# Fitting a nanobody to a phosphomevalonate kinase

How do you cover a greasy patch of protein without stranding the charged groups around it? That is the problem on our target, a sequence from Microvirga phosphomevalonate kinase that may be just one domain of the enzyme. Its helices mix hydrophobic side chains with charged ones, and a nearby loop offers backbone groups for hydrogen bonding. Every structure and every effect on binding described here is computed, not measured.

Target sequence: MTTFKIKSFADLEACFDEITEERLQDTARLLSSKGATDEEIRAEIAIQRQQFDRVKAEATGTARRGGESLQ

Starting nanobody: QVQLQESGGGLVQAGGSLRLSCAASGTISSFLLAGWYRQAPGKEREFVATIFRDGSILYADSVKGRFTISRDNAKNTVYLQMNSLKPEDTAVYYCAVVDPSGRLSIYWGQGTQVTVSS

In silico complex, binder last:
């Protein structure tokens, strides 16, 4: 997988983005190998992407936002 | 399900030190990251420090040079050594881990209170 050197907040965000894409690709490959339709794959990908985005937001916290609150 | 237990909080005078501990029910070295966050009354939870699976470390600017995060993989424990404490460090400190297995998940401890008096 990926060896990260995390030196900045941008590196942290990139790390999450890379893991997210790798996991979504793995999910798509697994579901395809089990005969899932394109529609079923897209639906599961959408659910997982939303979860990954939420975890990224929680892990990056207020420091990423420069003091602003976001929903 | 991962469970986290923080300890080491308390009341300390400004300029003092505290060491927080976070014991995990899982294998700490397998998480993507383990970290410390804090929340003062009426404020959003803010990032303090994280240690990544590969050992890389990131600190919030407000604590850099004063706080040190570390981990002991054999004890499944993450530490936060807090030196030169200031009243603005007063908050509930939470430990969190990100588990990359399955659906990427974040788990939170219940928190430990740190109060810094002047």

Residues are numbered sequentially along each chain, with no antibody numbering scheme. A script chooses the mutations, and each design is compared with the template, meaning the best design so far. The starting nanobody is the first template.

1. Q: The nanobody's Leu33, in CDR1, rests against target Phe16. What is the predicted binding consequence of Leu33Phe? A: Reduced binding. No reliable pose emerges, so there are no new contacts to inspect. A rigid ring may be too bulky for the space leucine occupies.

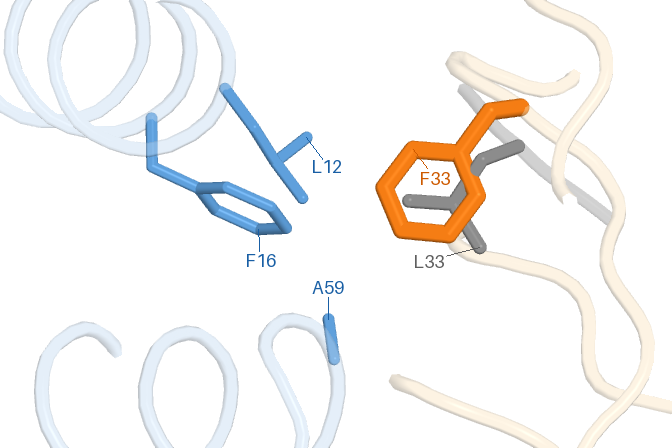
Leu33Phe with target Leu12, Phe16 and Ala59, showing the old side chain in gray, the new one in orange and target residues in blue. In every panel, a dashed line is a polar contact in that particular model; some don't hold up in repeat predictions, and the text doesn't count them.

2. Q: In CDR2, Ser56 hydrogen-bonds to the target's Phe4 backbone and touches its Ile6. In CDR3, the Gly102 backbone bonds to target Arg23, and Arg103 forms a salt bridge with target Glu44. Does Ser56Trp/Gly102Tyr/Arg103Phe improve or worsen predicted binding? A: It worsens it, and the complex becomes uncertain. Three aromatics replace a small hydroxyl, a flexible glycine and a charge, and any of these swaps could be responsible.

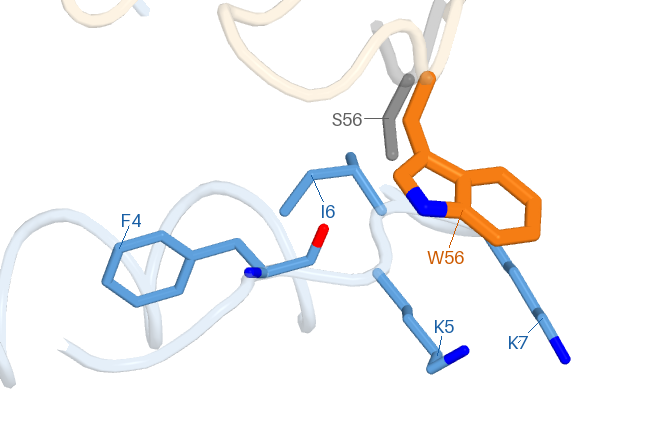
Ser56Trp with target Phe4, Lys5, Ile6 and Lys7.

3. Q: Leu58, in CDR2, lies against Ile6, Ser8 and Phe9 of the target's N-terminal loop. Should Leu58Ile go into the template? A: No, it is predicted to undermine binding, and the nanobody has no dependable placement. Isoleucine is the same size as leucine but branches nearer the backbone, which may fit poorly in this arrangement.

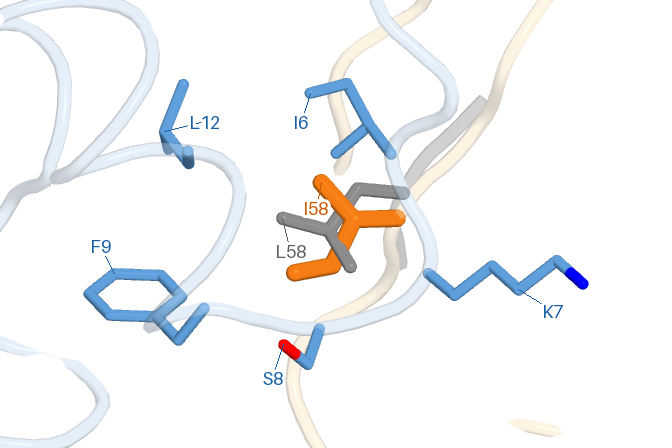
Leu58Ile with target Ile6, Lys7, Ser8, Phe9 and Leu12.

4. Q: Leu33 contacts target Phe16, CDR2's Asp54 only grazes target Phe4 and Lys5, and Ser56 holds the target's Phe4 backbone and Ile6. Where does Leu33Tyr/Asp54Ile/Ser56Gly stand relative to the template? A: Behind it in predicted binding, with no convincing pose. A second aromatic at position 33 fits the idea of crowding, but the lost serine hydroxyl or the new isoleucine could matter as much.

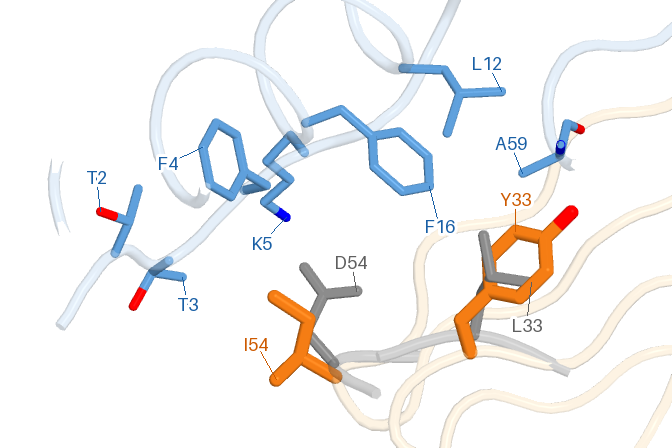
Asp54Ile and Leu33Tyr, laid onto the template's pose, with target residues including Phe4, Lys5, Leu12 and Phe16.

5. Q: Asp54 sits at the edge of the contact, while CDR3's Leu104 nestles against target Phe16, Phe52 and Val55 and bonds through its backbone to target Gln51. What is the binding outcome of Asp54Asn/Leu104Phe? A: A large predicted improvement, and this becomes the template. Asn54 hydrogen-bonds to the target's Phe4 backbone. Phe104 keeps leucine's contacts and also reaches target Ile19. The larger ring plausibly fills the hydrophobic patch better, and an amide can donate a hydrogen bond where aspartate cannot, though the credit cannot be divided. The gain comes despite the loss of Arg103's salt bridge.

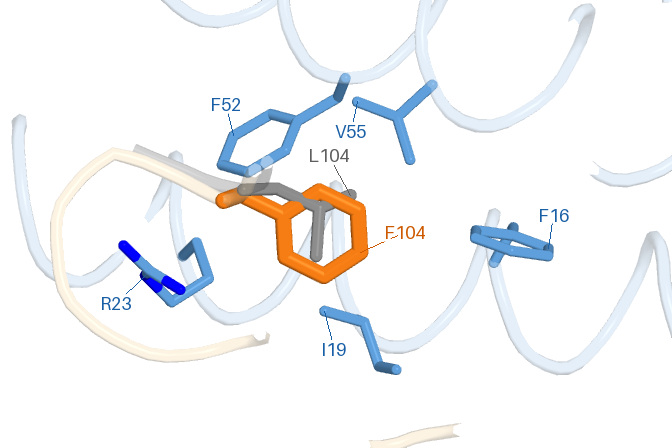
Leu104Phe with target Phe16, Ile19, Arg23, Phe52 and Val55.

6. Q: In the new template, Leu58 touches target Ile6, Lys7, Ser8 and Leu12. What is the predicted consequence of Leu58Ile here? A: Reduced binding. Ile58 keeps only target Ile6 and Ser8. The nanobody's Leu32 also leaves target Phe16, while its Arg103 gains a hydrogen bond to target Gln51. In this pose, leucine's reach seems to be useful.

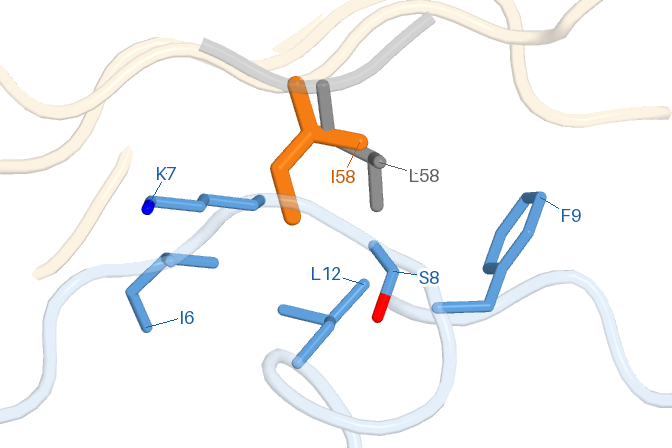
Leu58Ile with target Ile6, Lys7, Ser8, Phe9 and Leu12.

7. Q: Ser56 now hydrogen-bonds to the target backbone at both Phe4 and Ile6, and leans on Ile6 as well. Does Ser56Asn improve or worsen predicted binding? A: It worsens it. Asn56 keeps only the bond to target Phe4. With the loop this close, a short hydroxyl probably fits between the backbone groups better than a longer amide.

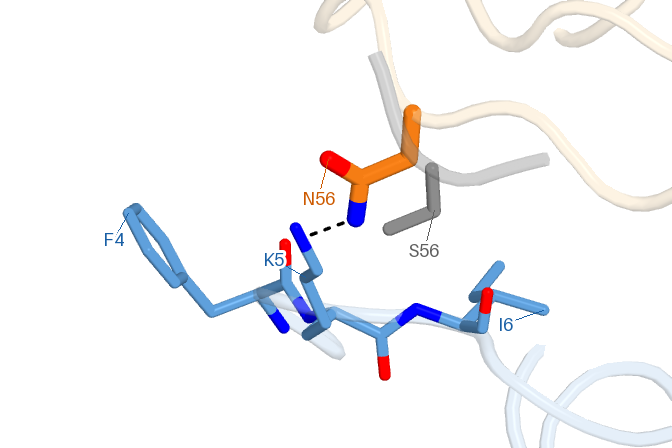
Ser56Asn with target Phe4, Lys5 and Ile6.

8. Q: Ile106, in CDR3, covers Val55, Glu58 and Ala59 on a target helix. Should Ile106Leu go into the template? A: No, it is predicted to undermine binding badly. Leu106 loses target Ala59, the framework's Trp108 loses its hydrogen bond to target Glu58, and Leu58 slips off target Leu12. The altered branching may disturb how the whole nanobody sits.

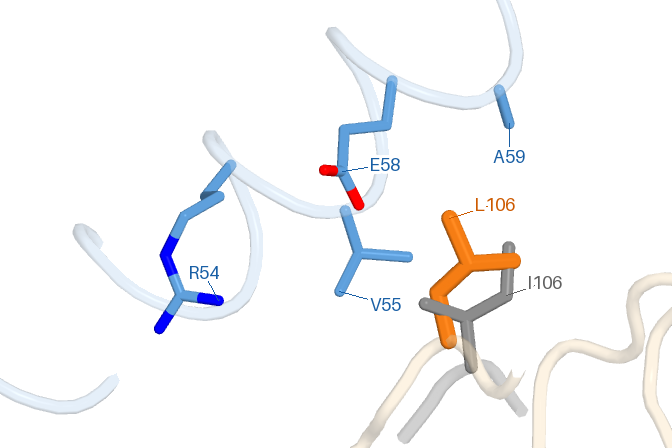
Ile106Leu with target Arg54, Val55, Glu58 and Ala59.

9. Q: Ser56 and Leu58 both grip the target's N-terminal loop, and Ile106 covers target Val55, Glu58 and Ala59. Where does Ser56Asn/Leu58Ile/Ile106Leu stand relative to the template? A: Ahead of it in predicted binding, so all three are carried forward, even though each lost ground alone. The pose shifts. Asn56 now touches target Lys7 and Cys15 and hydrogen-bonds to Glu18. Ile58 meets target Lys7, Phe9, Leu12 and Cys15, while Leu106 rests on Val55 and Glu58. The nanobody's Ile51 picks up target Phe4, its Phe52 trades target Ile6 and Leu12 for Cys15, and its Leu32 trades target Phe16 for Arg23. The likely lesson is that side chains ill suited to one pose can together support another.

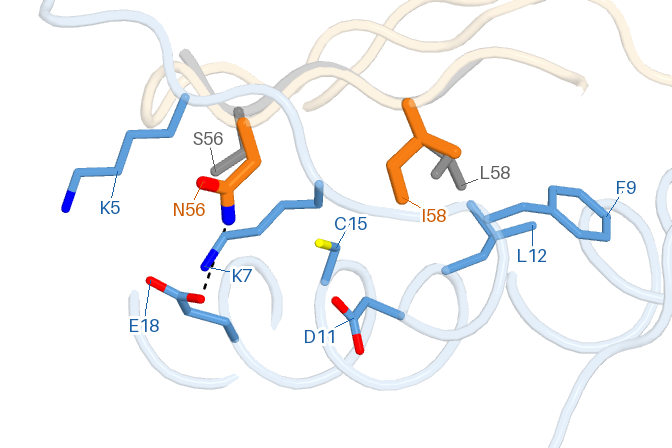
Leu58Ile and Ser56Asn, with the old binder laid onto the new pose, near target residues including Lys7, Phe9, Leu12, Cys15 and Glu18.

10. Q: Leu32, in CDR1, now sits against target Ile19, Arg23 and Phe52. What is the binding outcome of Leu32Tyr? A: A predicted reduction. Tyr32 touches the same three residues, and the nanobody's Phe52 even regains target Leu12, so the contacts do not explain the drop.

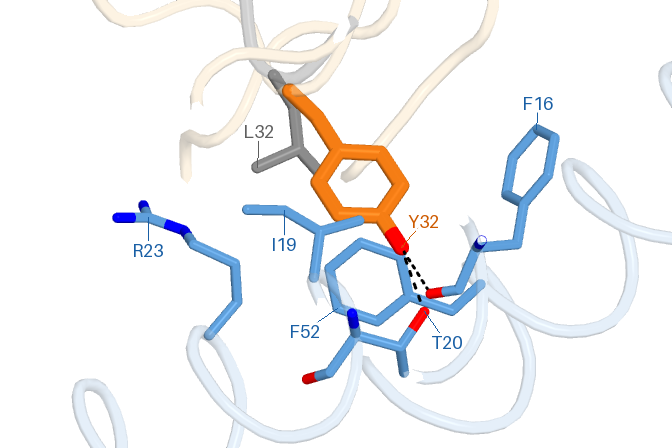
Leu32Tyr with target Phe16, Ile19, Thr20, Arg23 and Phe52.

11. Q: Asn56 touches target Lys7 and Cys15 and bonds to Glu18. Its neighbor Ile57 rests on target Phe4 and pairs backbone to backbone with Lys5 and Lys7. What is the predicted consequence of Asn56Tyr/Ile57Gln? A: Sharply reduced binding. Tyr56 keeps asparagine's partners and adds target Lys5, and Gln57 preserves the backbone pairing. But both position 57 and Ile51 lose target Phe4, and Asn54 loses its hydrogen bond and packing with target Glu22. Small gains elsewhere do not compensate. Uncovering Phe4 is a plausible cost, although neither mutation is tested alone.

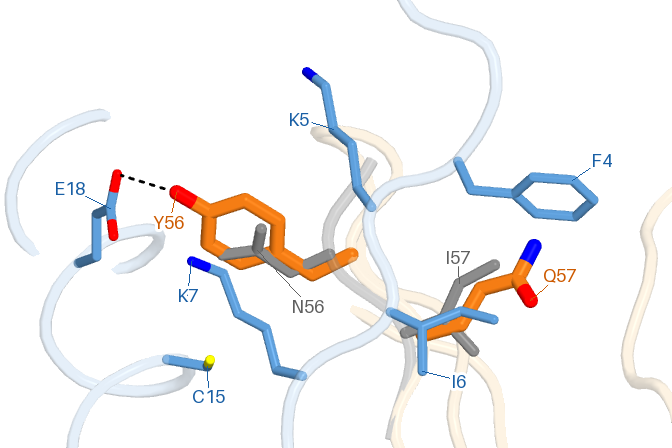
Asn56Tyr and Ile57Gln with target Phe4, Lys5, Ile6, Lys7, Cys15 and Glu18.

12. Q: Ile57 lies along the target loop at Phe4, CDR3's Val98 touches target Val55, and Phe104 now sits among target Arg23, Leu24, Gln48, Gln51 and Phe52. Does Ile57Phe/Val98Met/Phe104Gln improve or worsen predicted binding? A: It worsens it greatly, leaving no trustworthy pose. Two side chains grow and a well-surrounded ring turns polar, and this design cannot separate those effects.

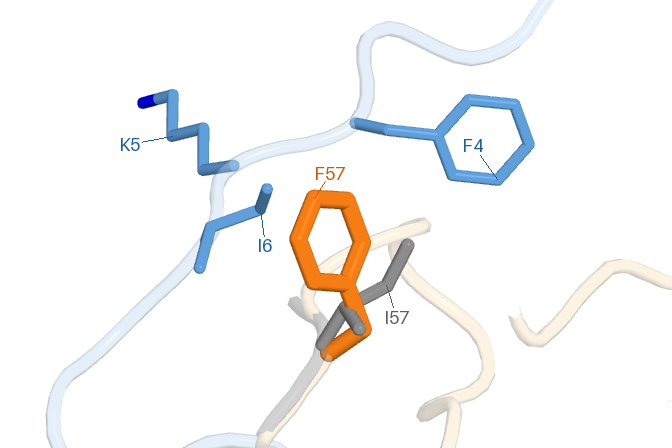
Ile57Phe, laid onto the template's pose, with target Phe4, Lys5 and Ile6.

13. Q: Asp99, in CDR3, has no consistent contact with the target. Should Asp99Arg go into the template? A: Yes, it is predicted to boost binding, and it is kept. Arg99 finds no lasting partner either, and Val98 loosens from target Val55. The contacts offer no explanation, though reversing a charge might act through longer-range electrostatics or the shape of CDR3.

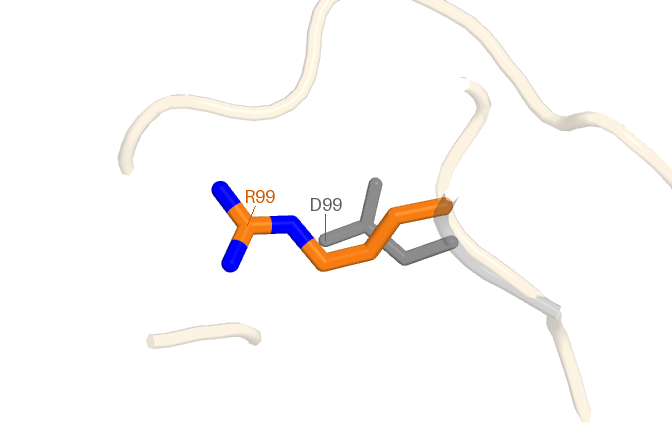
Asp99Arg, with no target residue close enough to be drawn.

14. Q: Phe104 is surrounded by target Arg23, Gln48, Gln51 and Phe52. Where does Phe104Gln, on its own, stand relative to the template? A: Far behind in predicted binding, with no well-defined complex. This change alone could account for the drop in design 12. Several neighbors are polar, but the ring probably packs against their carbon stems and the target's Phe52 in a way a flexible amide cannot.

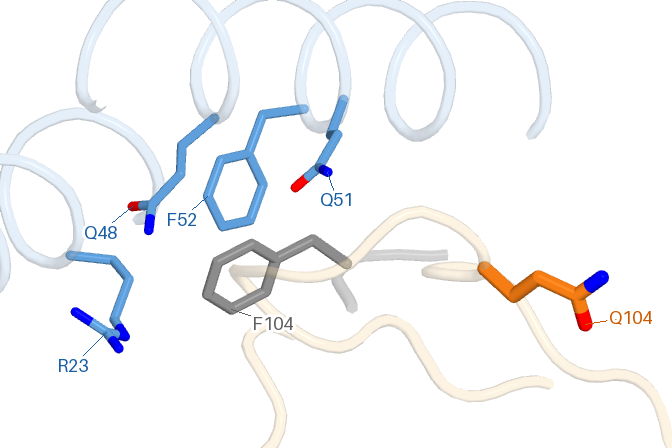
Phe104Gln, laid onto the template's pose, with target Arg23, Gln48, Gln51 and Phe52.

15. Q: Val98 just brushes target Phe52 and Val55, Phe104 occupies its niche beside target Arg23, and Leu106 touches target Glu58 and Ala59. What is the binding outcome of Val98Pro/Phe104Arg/Leu106Val? A: A large predicted reduction, again without a reliable pose. Losing the ring is the natural suspect, especially with a positive charge arriving near target Arg23. Proline could also distort CDR3, and valine has less reach than leucine.

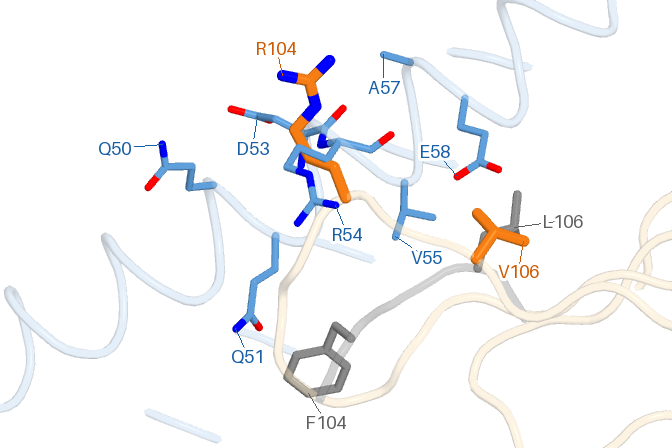
Phe104Arg and Leu106Val, laid onto the template's pose, with target residues including Gln51, Arg54, Val55 and Glu58.

16. Q: Leu33 still rests on target Phe16. What is the predicted consequence of Leu33Ile? A: Enhanced binding, and the mutation is kept. Ile33 holds target Phe16 and adds Ile19, while Phe104 exchanges packing against target Gln51 for a backbone hydrogen bond to it. Reshaping an aliphatic side chain seems to extend the hydrophobic contact without the bulk of the aromatics tried in the starting pose.

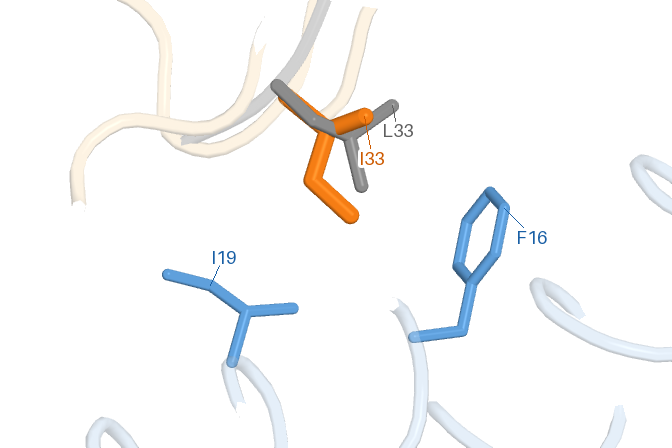
Leu33Ile with target Phe16 and Ile19.

Design 16 is the best overall, with a confidently modelled interface and far better predicted binding than the start. It carries Leu33Ile/Asp54Asn/Ser56Asn/Leu58Ile/Asp99Arg/Leu104Phe/Ile106Leu.

Final nanobody: QVQLQESGGGLVQAGGSLRLSCAASGTISSFLIAGWYRQAPGKEREFVATIFRNGNIIYADSVKGRFTISRDNAKNTVYLQMNSLKPEDTAVYYCAVVRPSGRFSLYWGQGTQVTVSS

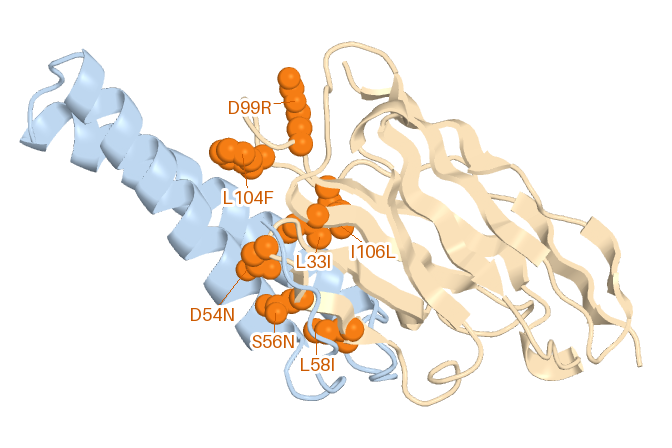
The whole final complex, with the target in pale blue, the nanobody in pale orange and the side chains that differ from the start as orange spheres.

So what does this target want? The predictions favor hydrophobic cover for its Phe16, Ile19 and Phe52, supplied by aliphatic side chains at nanobody positions 32 and 33 and phenylalanines at 52 and 104. They also favor a CDR2 that runs along the target's N-terminal loop, pairing with the Lys5 and Lys7 backbone. Isoleucines at nanobody positions 51 and 57 cover target Phe4, and another at 58 meets Phe9, Leu12 and Cys15.

Around this core, the favored design matches polar groups. Its Asn54 and Asn56 hydrogen-bond to target Glu22 and Glu18, Arg53 pairs with target Asp26, and Trp108 bonds to target Glu58 beside Leu106. Arginine is preferred to aspartate at position 99, for reasons that remain unclear.

The predictions argue against aromatics at 32 or 33, against polar or charged replacements for Phe104, and against changes that uncover target Phe4. Finally, they favor Asn56, Ile58 and Leu106 as a set, so a mutation that loses alone may still deserve a look in combination.